# Side-chain substitutions in a minibinder against a Flavobacterium RelE/ParE family toxin

The starting design is a 68-residue minibinder that lays its second and third helices against a largely helical face of the target, a RelE/ParE family toxin from a Flavobacterium type II toxin-antitoxin system. All structures and binding effects described here are model predictions, and none is an experimental finding.

Target sequence (possibly a single domain): MIIYELSRLSKLDLEEIWVWTLDNFSINQADYYIENLIYKIEEHCKHLDNKIVVEQHFLDYKYVLYQSHYIFYLKTSENKISIVRVLHQNRNITRILKNHS

Starting binder sequence: MDFRDFRLEDLDERDIDELIALMREQGWSPRLAAALRRHLRAASSDEEKRHLVYIFLRFVDRRIAVAR

Binder residues L32, A35, L52, I55, F56 and F59 cover a hydrophobic patch formed by target W18, V19, L22, I27 and I34. Acidic target residues border this patch. The binder's R38, R58, R62 and R63 form salt bridges with target D23, D31, E35 and E15, respectively, and its loop residue S29 also hydrogen-bonds to that E15. Below, residues belong to the binder unless marked as the target's.

(1) S29→A + L32→F + R62→F is strongly disfavored by the calculation. The mutant has no reliable binding pose, so its contacts cannot be read. Alanine lacks the hydroxyl that bonds to target E15, and phenylalanine at 62 cannot keep the salt bridge to target E35. Position 32, on helix 2, must also fit a larger side chain beside target W18. Any of these could be responsible, and the starting design is kept.

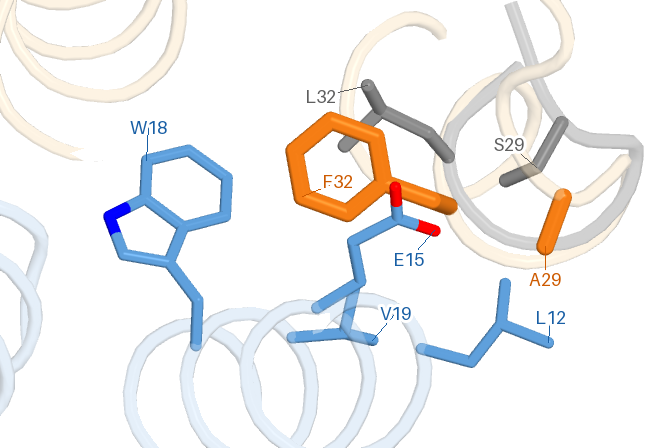
L32→F and S29→A near target L12, E15, W18 and V19, with old side chains in gray, new ones in orange and target residues in blue. Dashes in these pictures mark polar contacts in a single prediction; the text counts only contacts that most of the models share.

(2) R31→M + L32→F is predicted to impair binding. On helix 2, M31 still lies against target E15 and E16 but loses arginine's contact with target V19, while F32 keeps target W18 and loses target E15. Helix 3 gains contacts, including a hydrogen bond from H51 to target N28, but these apparently do not compensate. Helix 2 may sit less snugly, although the two substitutions cannot be separated.

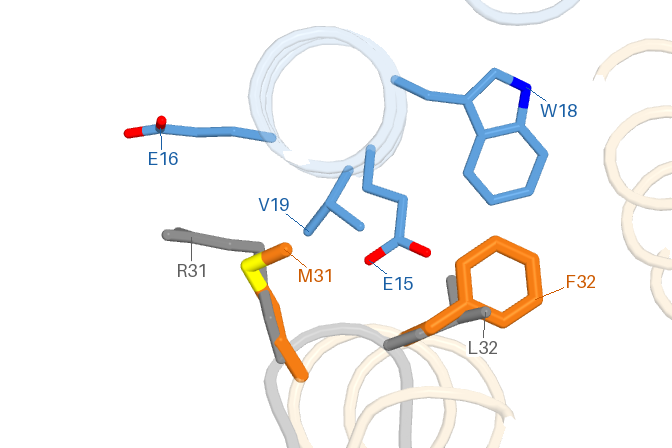
R31→M and L32→F beside target E15, E16, W18 and V19.

(3) With S29→N + R63→K, the modelled interface deteriorates. N29 preserves the hydrogen bond to target E15. K63, on helix 3, loses the salt bridge to that glutamate and only grazes target L6 and K11. Lysine has arginine's charge but a shorter reach and fewer hydrogen-bond donors, which may explain the loss. R31 gains a salt bridge to target E16, yet the starting design remains the best so far.

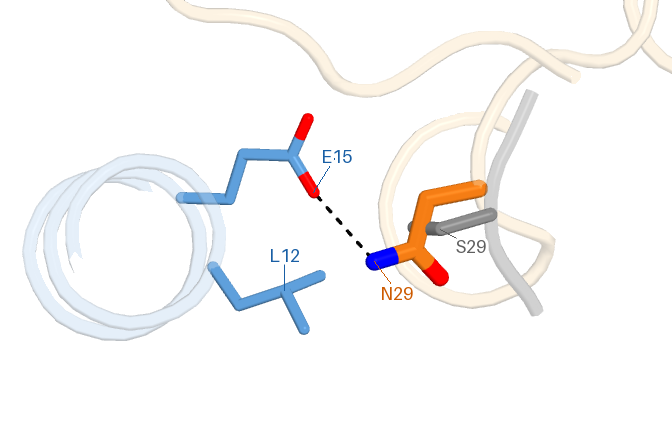
S29→N with target L12 and E15.

(4) R31→K + H51→F is expected to reduce affinity sharply. R31 lies across target E15, E16 and V19, whereas K31 makes only a marginal contact with target E16. On helix 3, F51 rests more fully on target I27 than the histidine does. The lost coverage at 31 is a plausible cause, although a cost from the phenylalanine cannot be excluded.

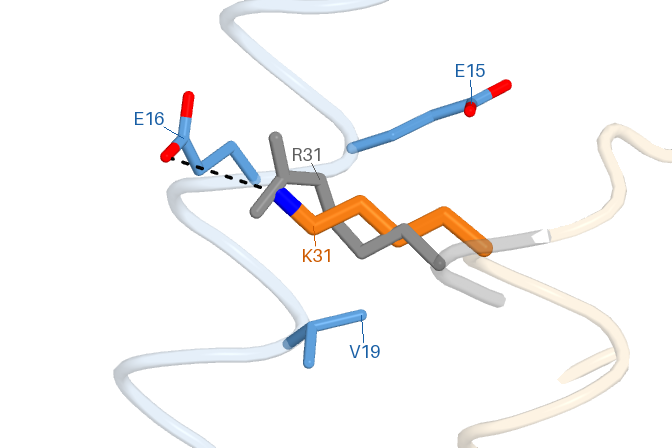
R31→K near target E15, E16 and V19.

(5) S29→A + R58→T is computed to be highly unfavorable, and the model no longer places the binder with confidence. Each substitution removes a partner for an acidic residue: the serine hydroxyl for target E15, and the helix 3 arginine for target D31. Threonine is short, neutral and a poor helix former. The result suggests that at least one of these polar contacts helps to hold the pose.

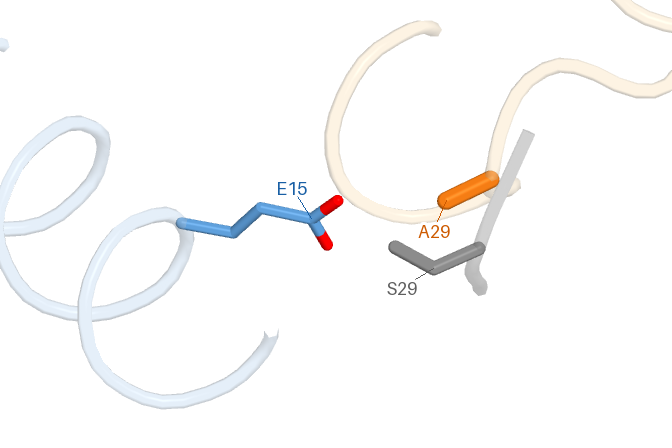
S29→A next to target E15.

(6) The calculation strongly disfavors S29→L + F56→Y, again without a dependable pose. Leucine puts a bulky nonpolar group where serine bonds to target E15. F56, on helix 3, sits against target W18 and L22, where an added hydroxyl might find no polar partner. Neither explanation is tested alone, and the mutant is set aside.

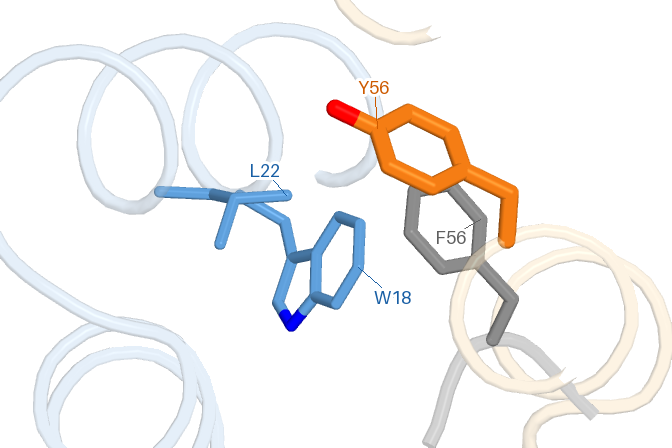
F56→Y beside target W18 and L22.

(7) W28→Y + L36→V is predicted to improve binding. Neither original residue makes a steady contact with the target. Y28, in the loop, now brushes target E15, and V36, on helix 2, meets target W18. Nearby, L32 gains target V19, L52 gains target L22 and H51 hydrogen-bonds to target N28, while I55 loses target W18 and F56 loses target L22. The smaller side chains may let the helices settle differently around the hydrophobic patch. Both substitutions are carried forward in the best design so far.

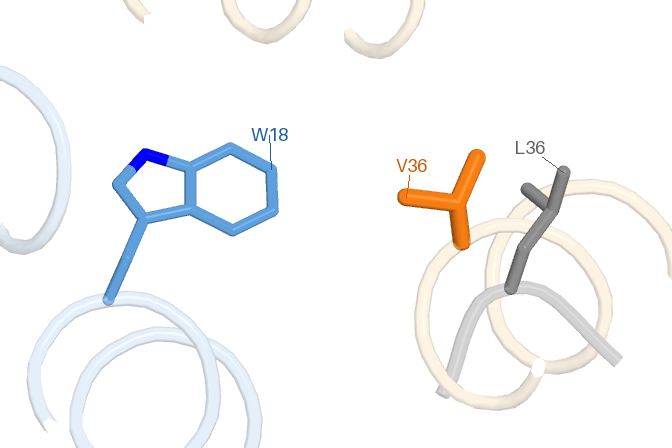
L36→V with target W18.

(8) The modelled interface improves with E25→S + R31→M + R62→Y. In the best design so far, R62 forms a salt bridge with target D31 and touches target E35. Y62 gives up that bridge and lies along target I34, E35 and I38, extending nonpolar coverage from the end of helix 3. M31 likewise trades a salt bridge with target E16 for close contact with target E15, E16 and V19. Position 25, on helix 1, has no steady target contact in either form.

Burying more surface may be worth more here than exposed ion pairs, though no single substitution can be credited. R31→M also appears in mutant 2, so its value may depend on its neighbors. All three substitutions are retained.

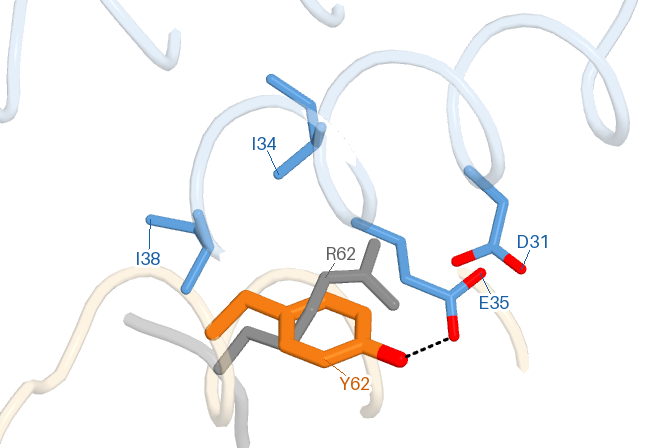
R62→Y among target D31, I34, E35 and I38.

(9) F3→I + H51→N is computed to be roughly neutral. Position 3, in the N-terminal loop, stays out of the interface. H51 touches target I27 and hydrogen-bonds to target N28, while the shorter N51 only skims them, and R68 gains a salt bridge to target E42. Either the histidine contacts matter little or the new bridge offsets their loss. The substitutions are not adopted.

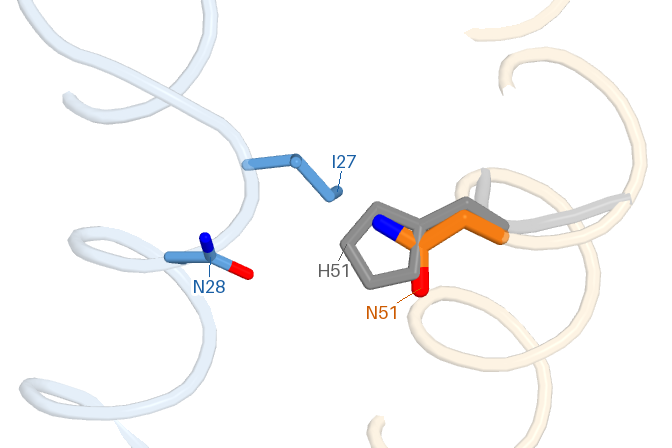
H51→N near target I27 and N28.

(10) A large drop in affinity is expected for H39→M + Y62→K, which yields no trustworthy pose. H39, on helix 2, both touches target L22 and hydrogen-bonds to target D23, and methionine cannot donate that bond. Lysine at 62 replaces the ring that covers target I34 and I38 with a flexible, charged chain. Either loss could account for the result.

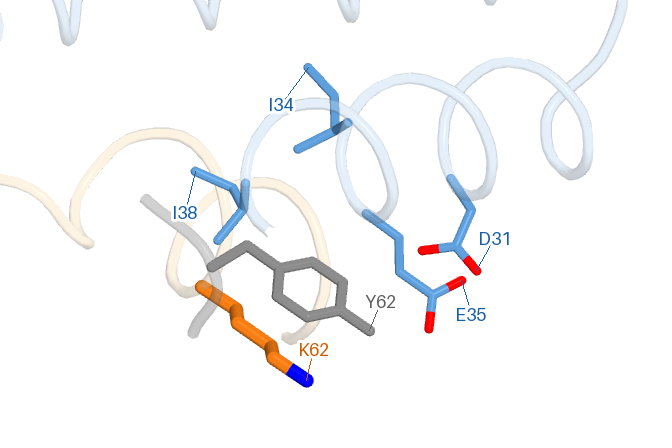
Y62→K, laid onto the earlier design's pose, with target D31, I34, E35 and I38.

(11) Y28→H + I55→H + Y62→R is disfavored by the calculation. H28 adds a hydrogen bond to target E15, and H55, on helix 3, adds one to target D31 while staying against target I27. However, R62 touches only target E35, leaving target I34 and I38. M31 also loses target E15, V36 loses target W18 and H51 loses target I27. The added hydrogen bonds appear not to repay the lost packing, and the result of mutant 8 remains the best design so far.

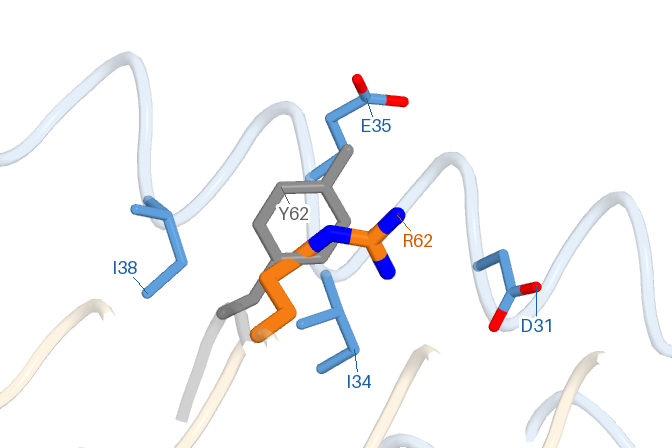
Y62→R with target D31, I34, E35 and I38.

(12) L32→Y + I55→L + R58→L is predicted to impair binding severely, and the binder's placement becomes uncertain. L32 fits against target E15, W18 and V19, where a ring may be too large, consistent with both L32→F mutants. Leucine at 55 changes the branching next to target I27. At 58 it removes the charge that pairs with target D31 and E35. The individual costs are unknown.

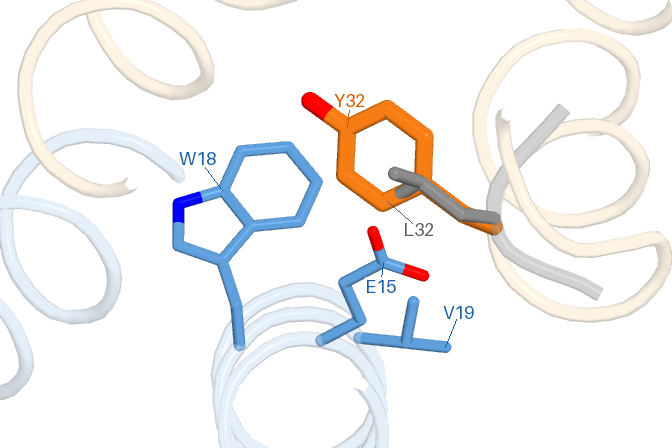
L32→Y beside target E15, W18 and V19.

(13) E18→A + D46→Q is favored by the calculation. Neither position, on helices 1 and 3 respectively, makes a steady target contact before or after, so the contacts do not explain the gain. Alanine and glutamine generally suit helices, and removing two negative charges may ease the approach to an acidic surface, but both ideas are inferences. The pair joins the best design so far.

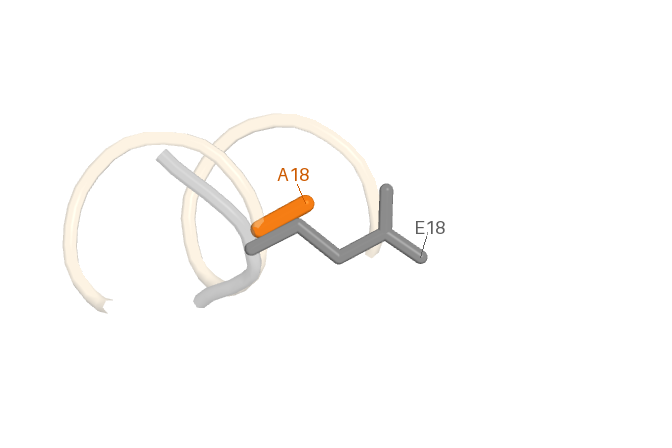
E18→A, with no target residue close enough to be drawn.

(14) The modelled interface deteriorates markedly with L52→A + R58→K + A65→V. A52 is too short to keep more than a glancing contact with target I27. K58 retains the salt bridges to target D31 and E35 but loses arginine's close packing against the aspartate. Position 65, in the C-terminal loop, only brushes target Y4 in either form. Elsewhere, H39 loses its hydrogen bond to target D23, F56 loses target W18 and R63 loses target K11. These scattered losses suggest a general loosening that the preserved charge does not prevent.

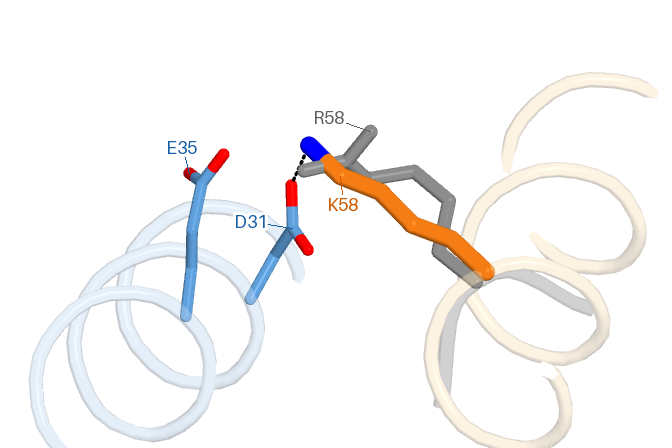
R58→K with target D31 and E35.

(15) E47→A + I55→H is computed to be unfavorable. Position 47, on helix 3, has no steady target contact either way. H55 stays against target I27 and D31 and adds hydrogen bonds to target N28 and D31, so lost contacts do not explain the result. Mutant 11 shares this histidine and is also disfavored, which suggests a cost for burying a polar ring beside target I27. Neither mutant isolates it.

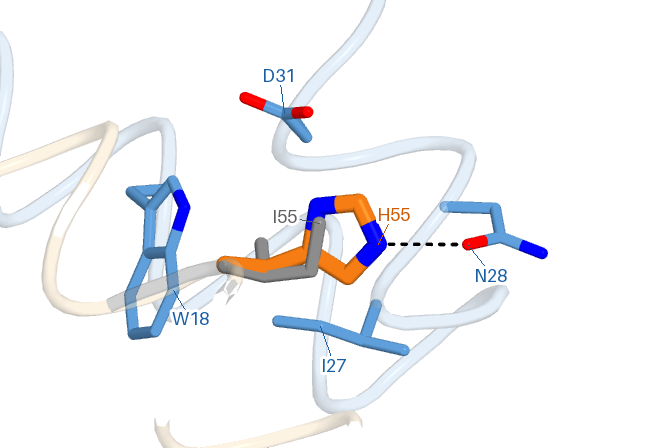
I55→H among target W18, I27, N28 and D31.

(16) S29→D + Y62→F is expected to reduce affinity greatly, and no pose is well supported. S29 hydrogen-bonds to target E15 through both backbone and side chain, and aspartate would bring a like charge up to that glutamate. F62 keeps a ring that could cover target I34 and I38 but lacks the hydroxyl. Repulsion at 29 is the simpler explanation, although F62 is never tested with S29 intact. Neither substitution is kept.

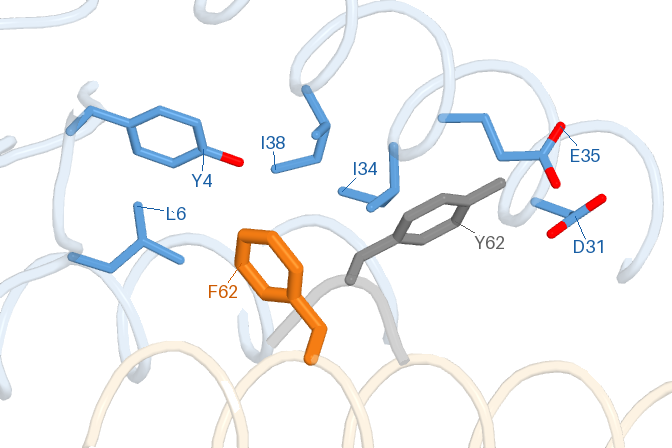
Y62→F with target Y4, L6, D31, I34, E35 and I38.

The best design overall is mutant 13, which carries E18→A + E25→S + W28→Y + R31→M + L36→V + D46→Q + R62→Y. It is predicted to bind far better than the starting design, and its interface is modelled with confidence.

Final binder sequence: MDFRDFRLEDLDERDIDALIALMRSQGYSPMLAAAVRRHLRAASSQEEKRHLVYIFLRFVDYRIAVAR

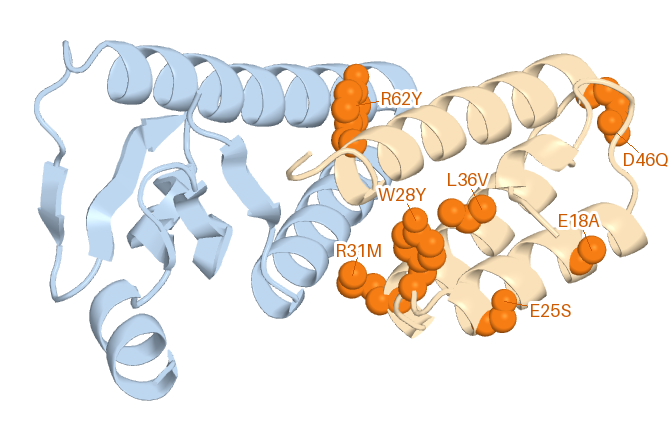
The whole final complex, with the target in pale blue, the binder in pale orange and side chains that differ from the start as orange spheres.

For this target, the predictions favor close nonpolar packing around its W18, V19 and I27. The binder supplies this with compact aliphatic residues at 32, 35 and 36, leucine at 52, isoleucine at 55 and phenylalanine at 56 and 59. Methionine at 31 and tyrosine at 62 extend the coverage, the latter to target I34 and I38. Along the acidic border, the favored designs keep S29 and R63 for target E15, R38 and H39 for target D23, and R58 for target D31 and E35.

The calculations argue against replacing S29 or R58, placing a ring at 32 or histidine at 55, shortening L52, or treating lysine as equivalent to arginine. Extra hydrogen bonds do not by themselves improve predicted binding. Because every mutant combines substitutions, these preferences are inferred from combinations and are firmest where they recur.